Engineer: The target is the bacterial UPF0235 protein FD134_1072, or possibly one domain of it: MLTLHVQPGAKRSEVAGLHGDALKIRLAAPPIEGRANEALLRFIADCFLVPLRDVELKQGAQSRHKRVEVRGSAVAPESLLG

The starting design is an 81-residue minibinder: SNARLKAIYDEFRDVVSELALHRQRGTLDDDVARDITRRAIDIHARFVEAFPRSEKTFDALDSYEAVQNSFARMMRVLANR

Modelled complex:
Amino acid sequence: MLTLHVQPGAKRSEVAGLHGDALKIRLAAPPIEGRANEALLRFIADCFLVPLRDVELKQGAQSRHKRVEVRGSAVAPESLLG
Amino acid sequence: SNARLKAIYDEFRDVVSELALHRQRGTLDDDVARDITRRAIDIHARFVEAFPRSEKTFDALDSYEAVQNSFARMMRVLANR
């Protein structure tokens, strides 16, 4: 389970550090709820090297603070911070 | 618990995390990709060999499936770069 702080409207999608105990995500998607959420799940699936079907938004569909489940990944979330 | 299997799983997690980071940084050149490919294939083979089919816990089966899925996707990413 990932805790994310998401900022849509960025020029490119990136893991941008921490926001409290959440991974801060800058997201290259318009700030339109459905489109931003879809783009987020695709970005997370790519980062964690899993199919999109293994990424699920669990909480925060209408909030910058989101919780996302990633199934079947061996990627350590902290490794994305460099 | 199987300490050998855990150590191999930890090696696998490290190499897959290296791939993920290089992709995000844009530093996945031919030399890096070749090194990761060689290491991932070796680690995966050792994991499959060490994973006993008599292991019947749900956690063990979930770990096996996670490694198989991650390995398959790693190979696809490395081949398509």
């Amino acid at each position: 389970m990932l805790t994310l702080h998401v900022q849509p409207g960025a020029k490119r999608s990136e893991v941008a550090g921490l926001h409290g105990d959440a991974l801060k995500i800058r997201l290259a998607a318009p700030p339109i709820e459905g489109r931003a959420n879809e783009a987020l799940l695709r970005f997370i699936a790519d980062c964690f090297l899993v199919p999109l079907r293994d990424v699920e938004l669990k909480q925060g569909a209408q909030s910058r603070h989101k919780r996302v489940e990633v199934r079947g990944s061996a990627v350590a979330p902290e490794s994305l911070l460099g | 618990s199987n300490a050998r299997l855990k150590a191999i799983y930890d090696e696998f997690r490290d190499v897959v995390s290296e791939l993920a980071l290089h992709r995000q940084r844009g530093t996945l050149d031919d030399d890096v990709a070749r090194d990761i490919t060689r290491r991932a294939i070796d680690i995966h083979a050792r994991f499959v060999e060490a994973f006993p089919r008599s292991e019947k816990t749900f956690d063990a089966l979930d770990s096996y499936e996670a490694v198989q899925n991650s390995f398959a996707r790693m190979m696809r990413v490395l081949a398509n770069r």

How does it sit?

Analyst: All structures and binding outcomes here are computed, not measured. Binder helix 1 supplies most contacts: Phe12, Val16, Leu19, Ala20 and Leu21 cover a patch comprising target Leu49, Ala74, Val75 and Gly82. Binder Ser17 hydrogen-bonds to the target's Ala76 backbone, and Arg23 forms a salt bridge with target Asp46. From helix 3, Ser70 hydrogen-bonds to the target's Gly72 backbone, while Arg73 lies against target Leu49, Val50 and Pro51.

Engineer: With that as the template, our running best, would the binder mutations R13Q+Q24V outcompete it?

Analyst: Yes, they are predicted to. Both old helix 1 residues only graze the target. Gln13 hydrogen-bonds to the target's Ala74 backbone and rests against Ala76, while Val24 makes a nonpolar contact with target Cys47. Either could explain the gain, and both enter the template.

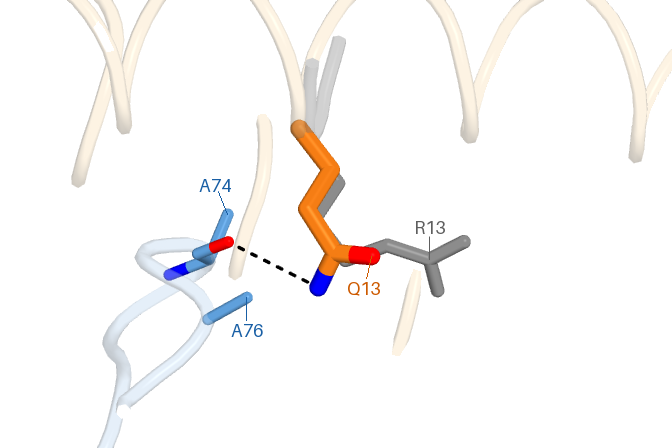
R13Q near target Ala74 and Ala76, with the old side chain gray, the new one orange and target residues blue. Here and below, any dashes link polar atoms that lie close in one sampled model; the description keeps to bonds found in a majority of the models.

Engineer: Is binding preserved, improved or reduced following R23T?

Analyst: Greatly reduced, by prediction, with no reliable placement for the binder. Arg23 pairs with target Asp46 and leans on Leu49; threonine is probably too short to reach the aspartate. The template keeps arginine.

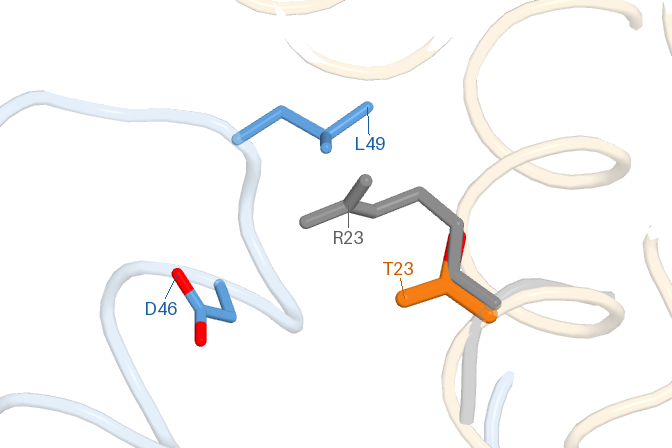
R23T with target Asp46 and Leu49.

Engineer: Would A66F+N69D bind less well than the template?

Analyst: Yes, it is expected to, so neither is kept. On helix 3, Phe66 covers the target's Gly72–Ala74 loop, which alanine only skims, while Asp69 loses asparagine's faint touch on Gly72. Binder Arg73 gains a hydrogen bond to that glycine's backbone but leaves target Leu49, and binder Gln13 and Ser70 also lose contacts. The cost cannot be assigned to either mutation.

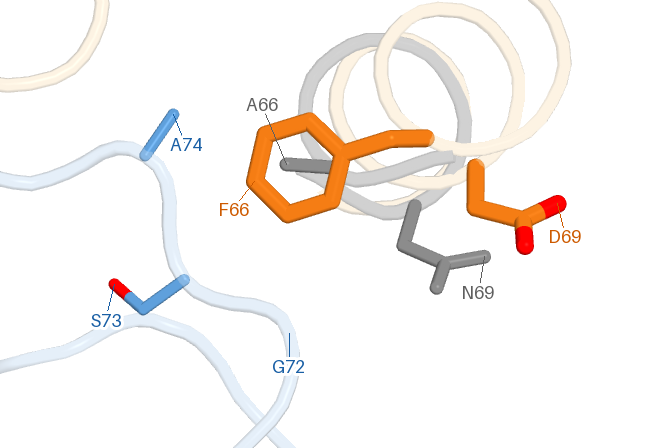
A66F+N69D beside target Gly72, Ser73 and Ala74.

Engineer: Would Q13Y outcompete the template?

Analyst: No, it is predicted to lose heavily, and its docking is uncertain. Tyrosine replaces the amide that bonds to the target's Ala74 backbone, and its ring may be too bulky beside that loop. Gln13 stays.

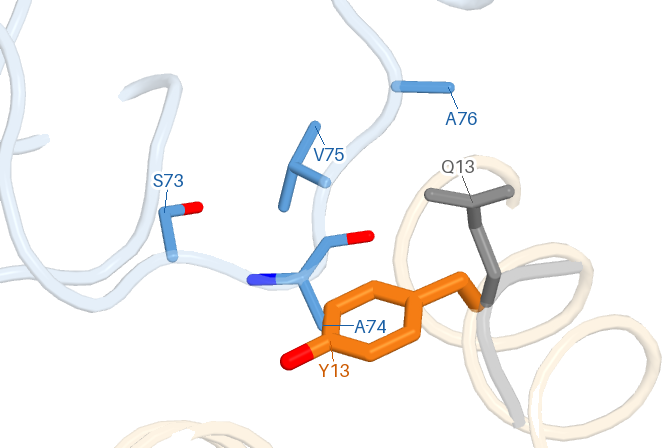
Q13Y laid onto the earlier design's pose, with target Ser73, Ala74, Val75 and Ala76.

Engineer: What does R23H do to binding?

Analyst: It improves predicted binding and joins the template. His23 trades arginine's salt bridge and Leu49 contact for a hydrogen bond to target Asp46. Meanwhile binder Ala20 meets target Leu49, and Val24 meets target Phe43. A compact ring that still reaches the aspartate may let helix 1 settle more snugly.

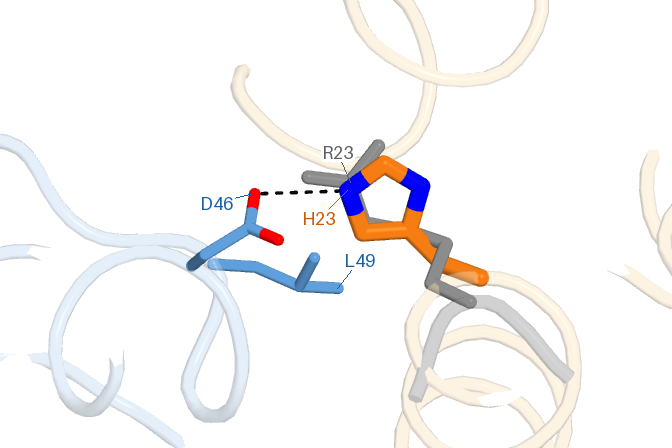
R23H with target Asp46 and Leu49.

Engineer: Would A66I bind less well than the template?

Analyst: No, the prediction is better binding, so it is carried forward. Ile66 sits against target Gly72 and Ala74, which alanine hardly reaches. That nonpolar coverage apparently outweighs losing binder Ser70's hydrogen bond to the target's Ala74 backbone and binder Arg73's contact with target Leu49.

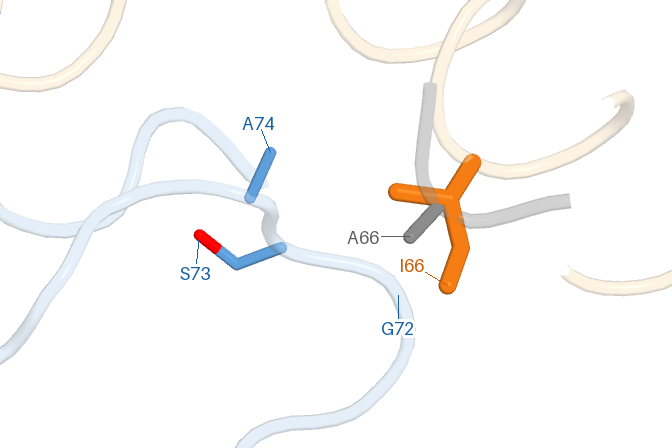
A66I beside target Gly72, Ser73 and Ala74.

Engineer: Could R73F+M74W outcompete the template?

Analyst: No, it falls far behind in the prediction and is dropped. Phe73 covers target Leu49, Val50 and Pro51 and removes arginine's like-charge encounter with target Arg53, but also forfeits a salt bridge to target Asp54. Binder position 74 holds no steady contact as methionine or tryptophan. Binder Val16 comes away from target Ala74 and Val75, so the added bulk may disturb helix 1's seating.

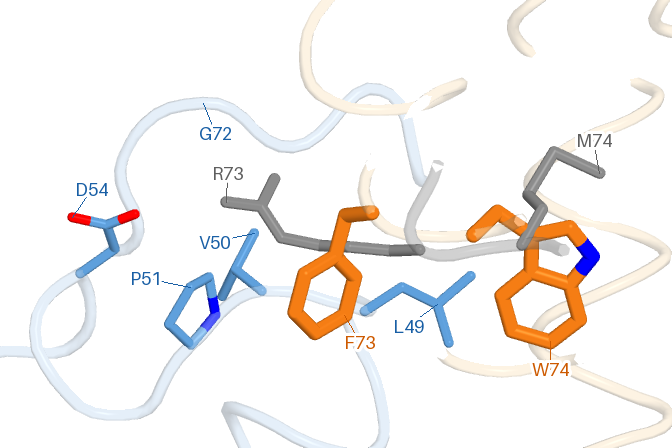
R73F+M74W with target Leu49, Val50, Pro51, Asp54 and Gly72.

Engineer: Is binding preserved, improved or reduced with A20N?

Analyst: Sharply reduced in the model, which finds no dependable pose. Ala20 nestles against target Leu49 and Val75, where a polar amide would probably shed water without finding good hydrogen-bond partners. The template is unchanged.

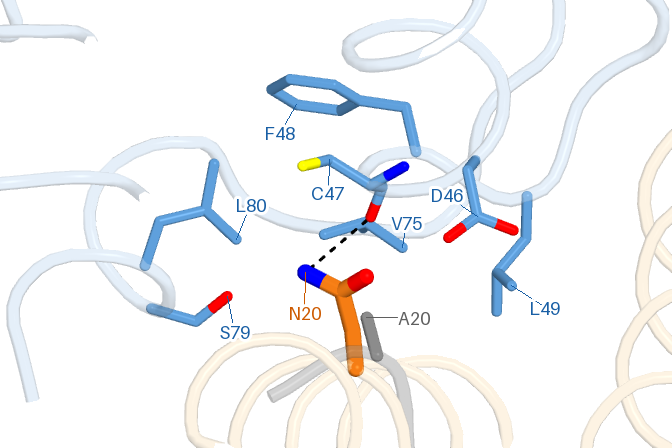
A20N among target Asp46, Cys47, Phe48, Leu49, Val75, Ser79 and Leu80.

Engineer: Would L21F bind less well?

Analyst: No, about as well by prediction, so the template retains leucine. Phe21 keeps leucine's contacts with target Leu80 and Gly82 and adds Leu81, while binder Gln13 slips off target Ala76. The target's chain end seems to accommodate the larger hydrophobe without rewarding it.

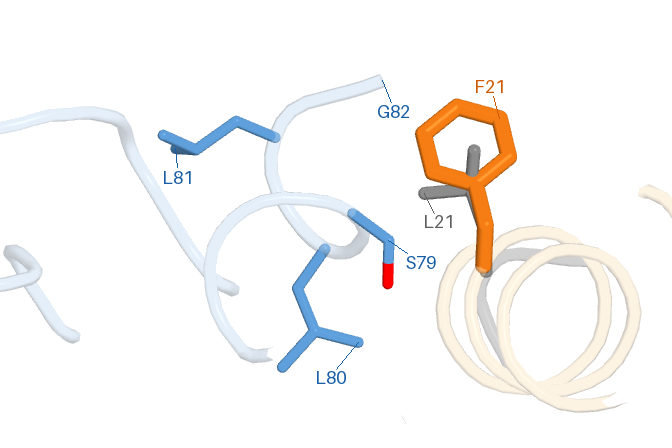
L21F beside target Ser79, Leu80, Leu81 and Gly82.

Engineer: Would Y9T+V77E outcompete the template?

Analyst: No, it is expected to lose badly and is set aside. Thr9, on helix 1, gives up tyrosine's marginal contact with target Ala74. Glu77, on helix 3, brushes target Leu49 as valine does. Binder Val24 loses target Phe43, and Ile66 loses target Ala74. A charge near a leucine may be costly, but these small changes don't fully explain the drop.

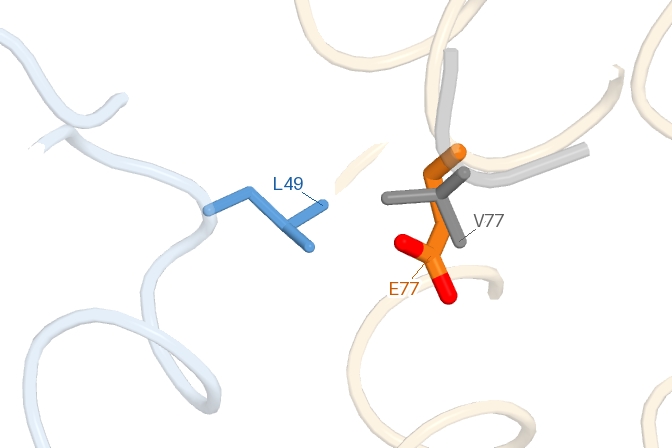
V77E near target Leu49.

Engineer: How does binding fare after Q13M?

Analyst: Predicted binding is reduced, and Gln13 remains. Methionine cannot make glutamine's hydrogen bond to the target's Ala74 backbone, and it loses the Ala76 contact too. It only grazes Ala74, apparently offering little in exchange.

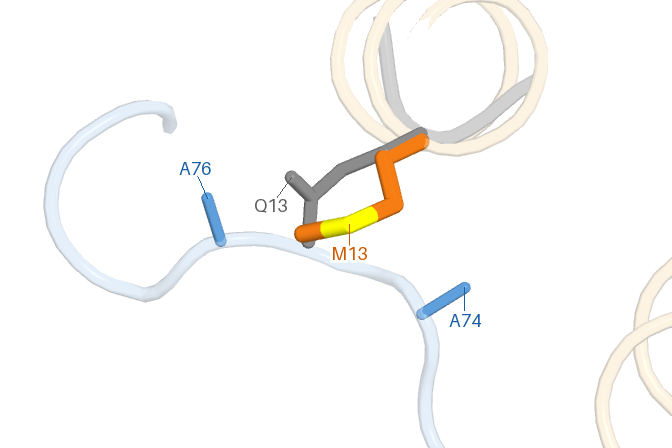
Q13M with target Ala74 and Ala76.

Engineer: Would Q13S+A20K+M74F bind less well than the template?

Analyst: Yes, far less well by prediction, with no trustworthy arrangement, so none is kept. Serine shortens the side chain that bonds to target Ala74, lysine brings charge to the nonpolar site by target Leu49 and Val75, and phenylalanine enlarges a binder residue with no steady contact. Burying lysine is a plausible problem, though it isn't tested alone.

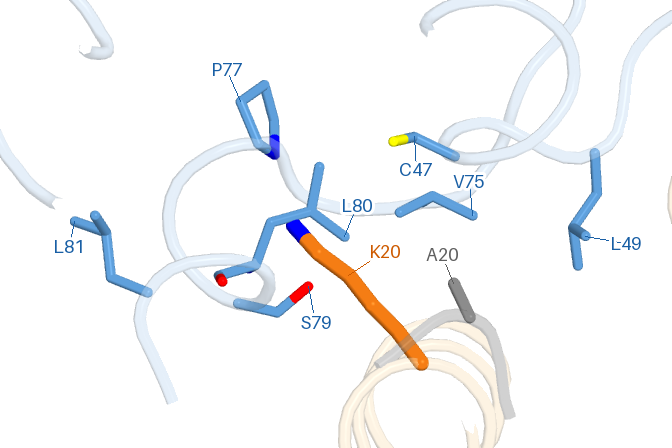
A20K laid onto the earlier design's pose, with target Cys47, Leu49, Val75, Pro77, Ser79, Leu80 and Leu81.

Engineer: Would H23Y+V24Q+R25A outcompete the template?

Analyst: No, it is predicted to lose by a wide margin, and its placement is unresolved. The mutations replace three helix 1 contributors together: His23, bonded to target Asp46; Val24, against target Phe43 and Cys47; and Arg25, bonded to the target's Leu81 backbone. Any could matter, and the template keeps all three.

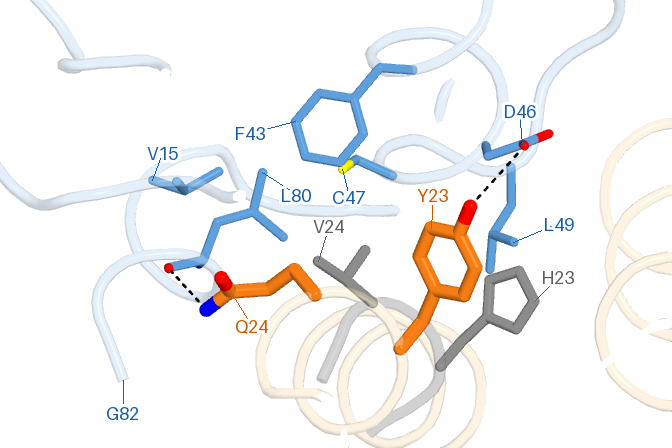
H23Y+V24Q with target Val15, Phe43, Asp46, Cys47, Leu49, Leu80 and Gly82.

Engineer: Is binding preserved, improved or reduced following Q13V+A20M+V77L?

Analyst: Improved, as modelled, and this becomes the template. Met20 keeps alanine's contacts with target Leu49 and Val75 and extends to Cys47. Val13 surrenders glutamine's hydrogen bond, only skimming target Ala74 and Ala76, and Leu77 stays at the fringe of target Leu49. Binder Arg73 and Met74 now engage that leucine, although Val24 loses target Phe43 and Arg73 loses target Val50. Fuller burial of the nonpolar patch may explain the gain, but no single mutation can claim it.

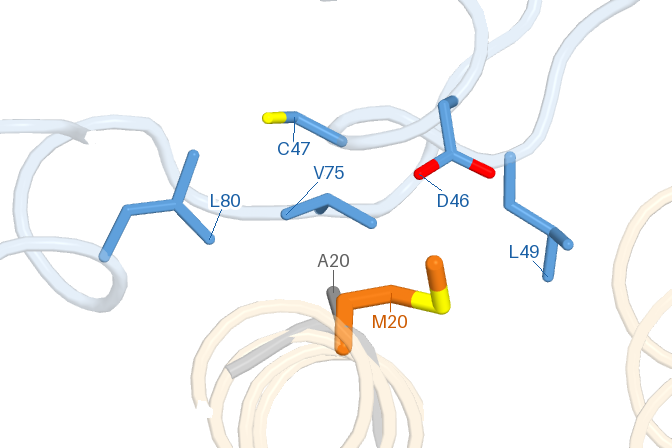
A20M among target Asp46, Cys47, Leu49, Val75 and Leu80.

Engineer: Would M20I+R73G bind less well?

Analyst: Yes, much less well in the prediction, so both are discarded. Ile20 holds target Leu49 and Val75 but misses Cys47. Gly73 strips away the side chain lying on target Leu49 and Pro51, and may loosen helix 3. The pose shifts: binder His23 presses against target Phe43, Asp46 and Cys47, while Phe12 and Val16 both leave target Ala74 and Val16 also leaves Val75.

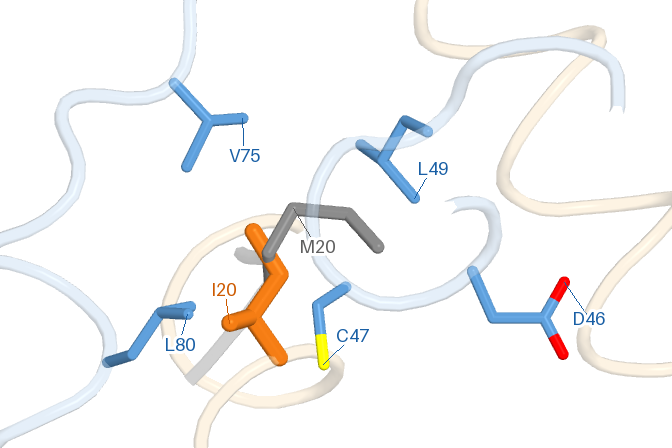
M20I among target Asp46, Cys47, Leu49, Val75 and Leu80.

Engineer: Would L21A+H23R outcompete the template?

Analyst: No, it is expected to trail far behind, and the template stands. Ala21 loses leucine's hold on target Leu80 and Gly82, while Arg23 restores the salt bridge to target Asp46. Binder Val24 swaps target Cys47 for Leu80 and Gly82, Val16 loses target Ala74, and Ser17 loses its bond to the target's Ala76 backbone. The salt bridge seemingly cannot offset poorer seating of helix 1.

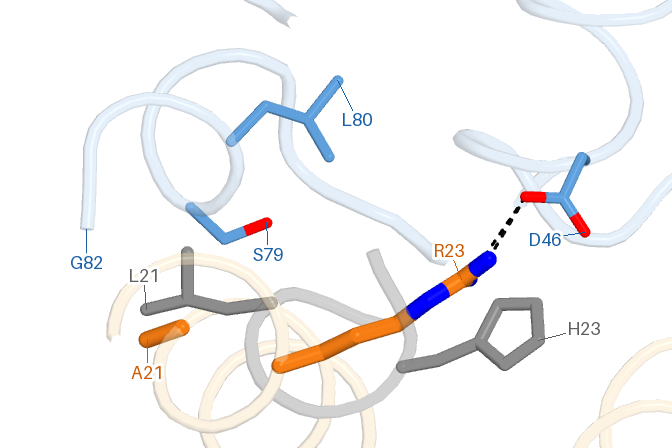
L21A+H23R with target Asp46, Ser79, Leu80 and Gly82.

Engineer: What happens to binding with M74F?

Analyst: It is predicted to weaken, so methionine stays. Binder Met74 rests on target Leu49, which phenylalanine scarcely reaches. Binder Val13 gains target Ala74, but Val16 loses both Ala74 and Val75, as it does in the design containing M74W. A rigid ring here may displace helix 1.

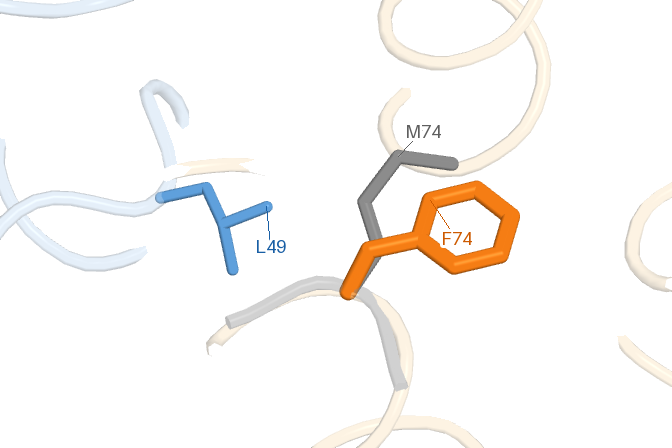
M74F near target Leu49.

Engineer: Which design is best overall?

Analyst: The one carrying R13V+A20M+R23H+Q24V+A66I+V77L relative to the start. It is predicted to bind far better than the starting design, with a confidently modelled interface: SNARLKAIYDEFVDVVSELMLHHVRGTLDDDVARDITRRAIDIHARFVEAFPRSEKTFDALDSYEIVQNSFARMMRLLANR

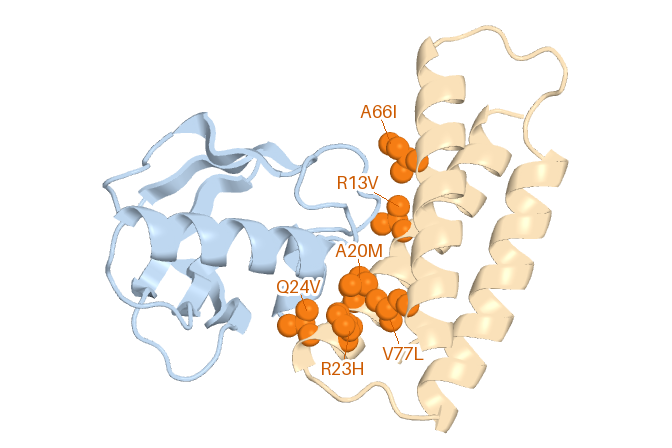
The whole final complex, target pale blue and binder pale orange, with side chains that differ from the start as orange spheres.

Engineer: So what does this target want from a binder?

Analyst: The predictions favor nonpolar coverage of target Cys47, Leu49, Ala74 and Val75, supplied on helix 1 by Phe12, Val16, Met20 and Val24. Binder position 21 suits leucine or phenylalanine against target Leu80 and Gly82. Two polar anchors complete that helix: Ser17 bonding to target Ala76 and Ser79, and His23 to target Asp46, where histidine beats arginine. On helix 3, they favor Ile66 over the target's Gly72–Ala74 loop and flexible Met74 on target Leu49. Binder Arg73 lies along target Leu49 and Pro51, though its replacements are never tested alone.

The predictions discourage polar or charged side chains at binder position 20, threonine at 23, aromatic rings at 74, and tyrosine or methionine at 13, where glutamine and valine both appear in improved designs. They also warn against changes that pull binder Val16 off the target, since every design that loses its Ala74 contact fares worse.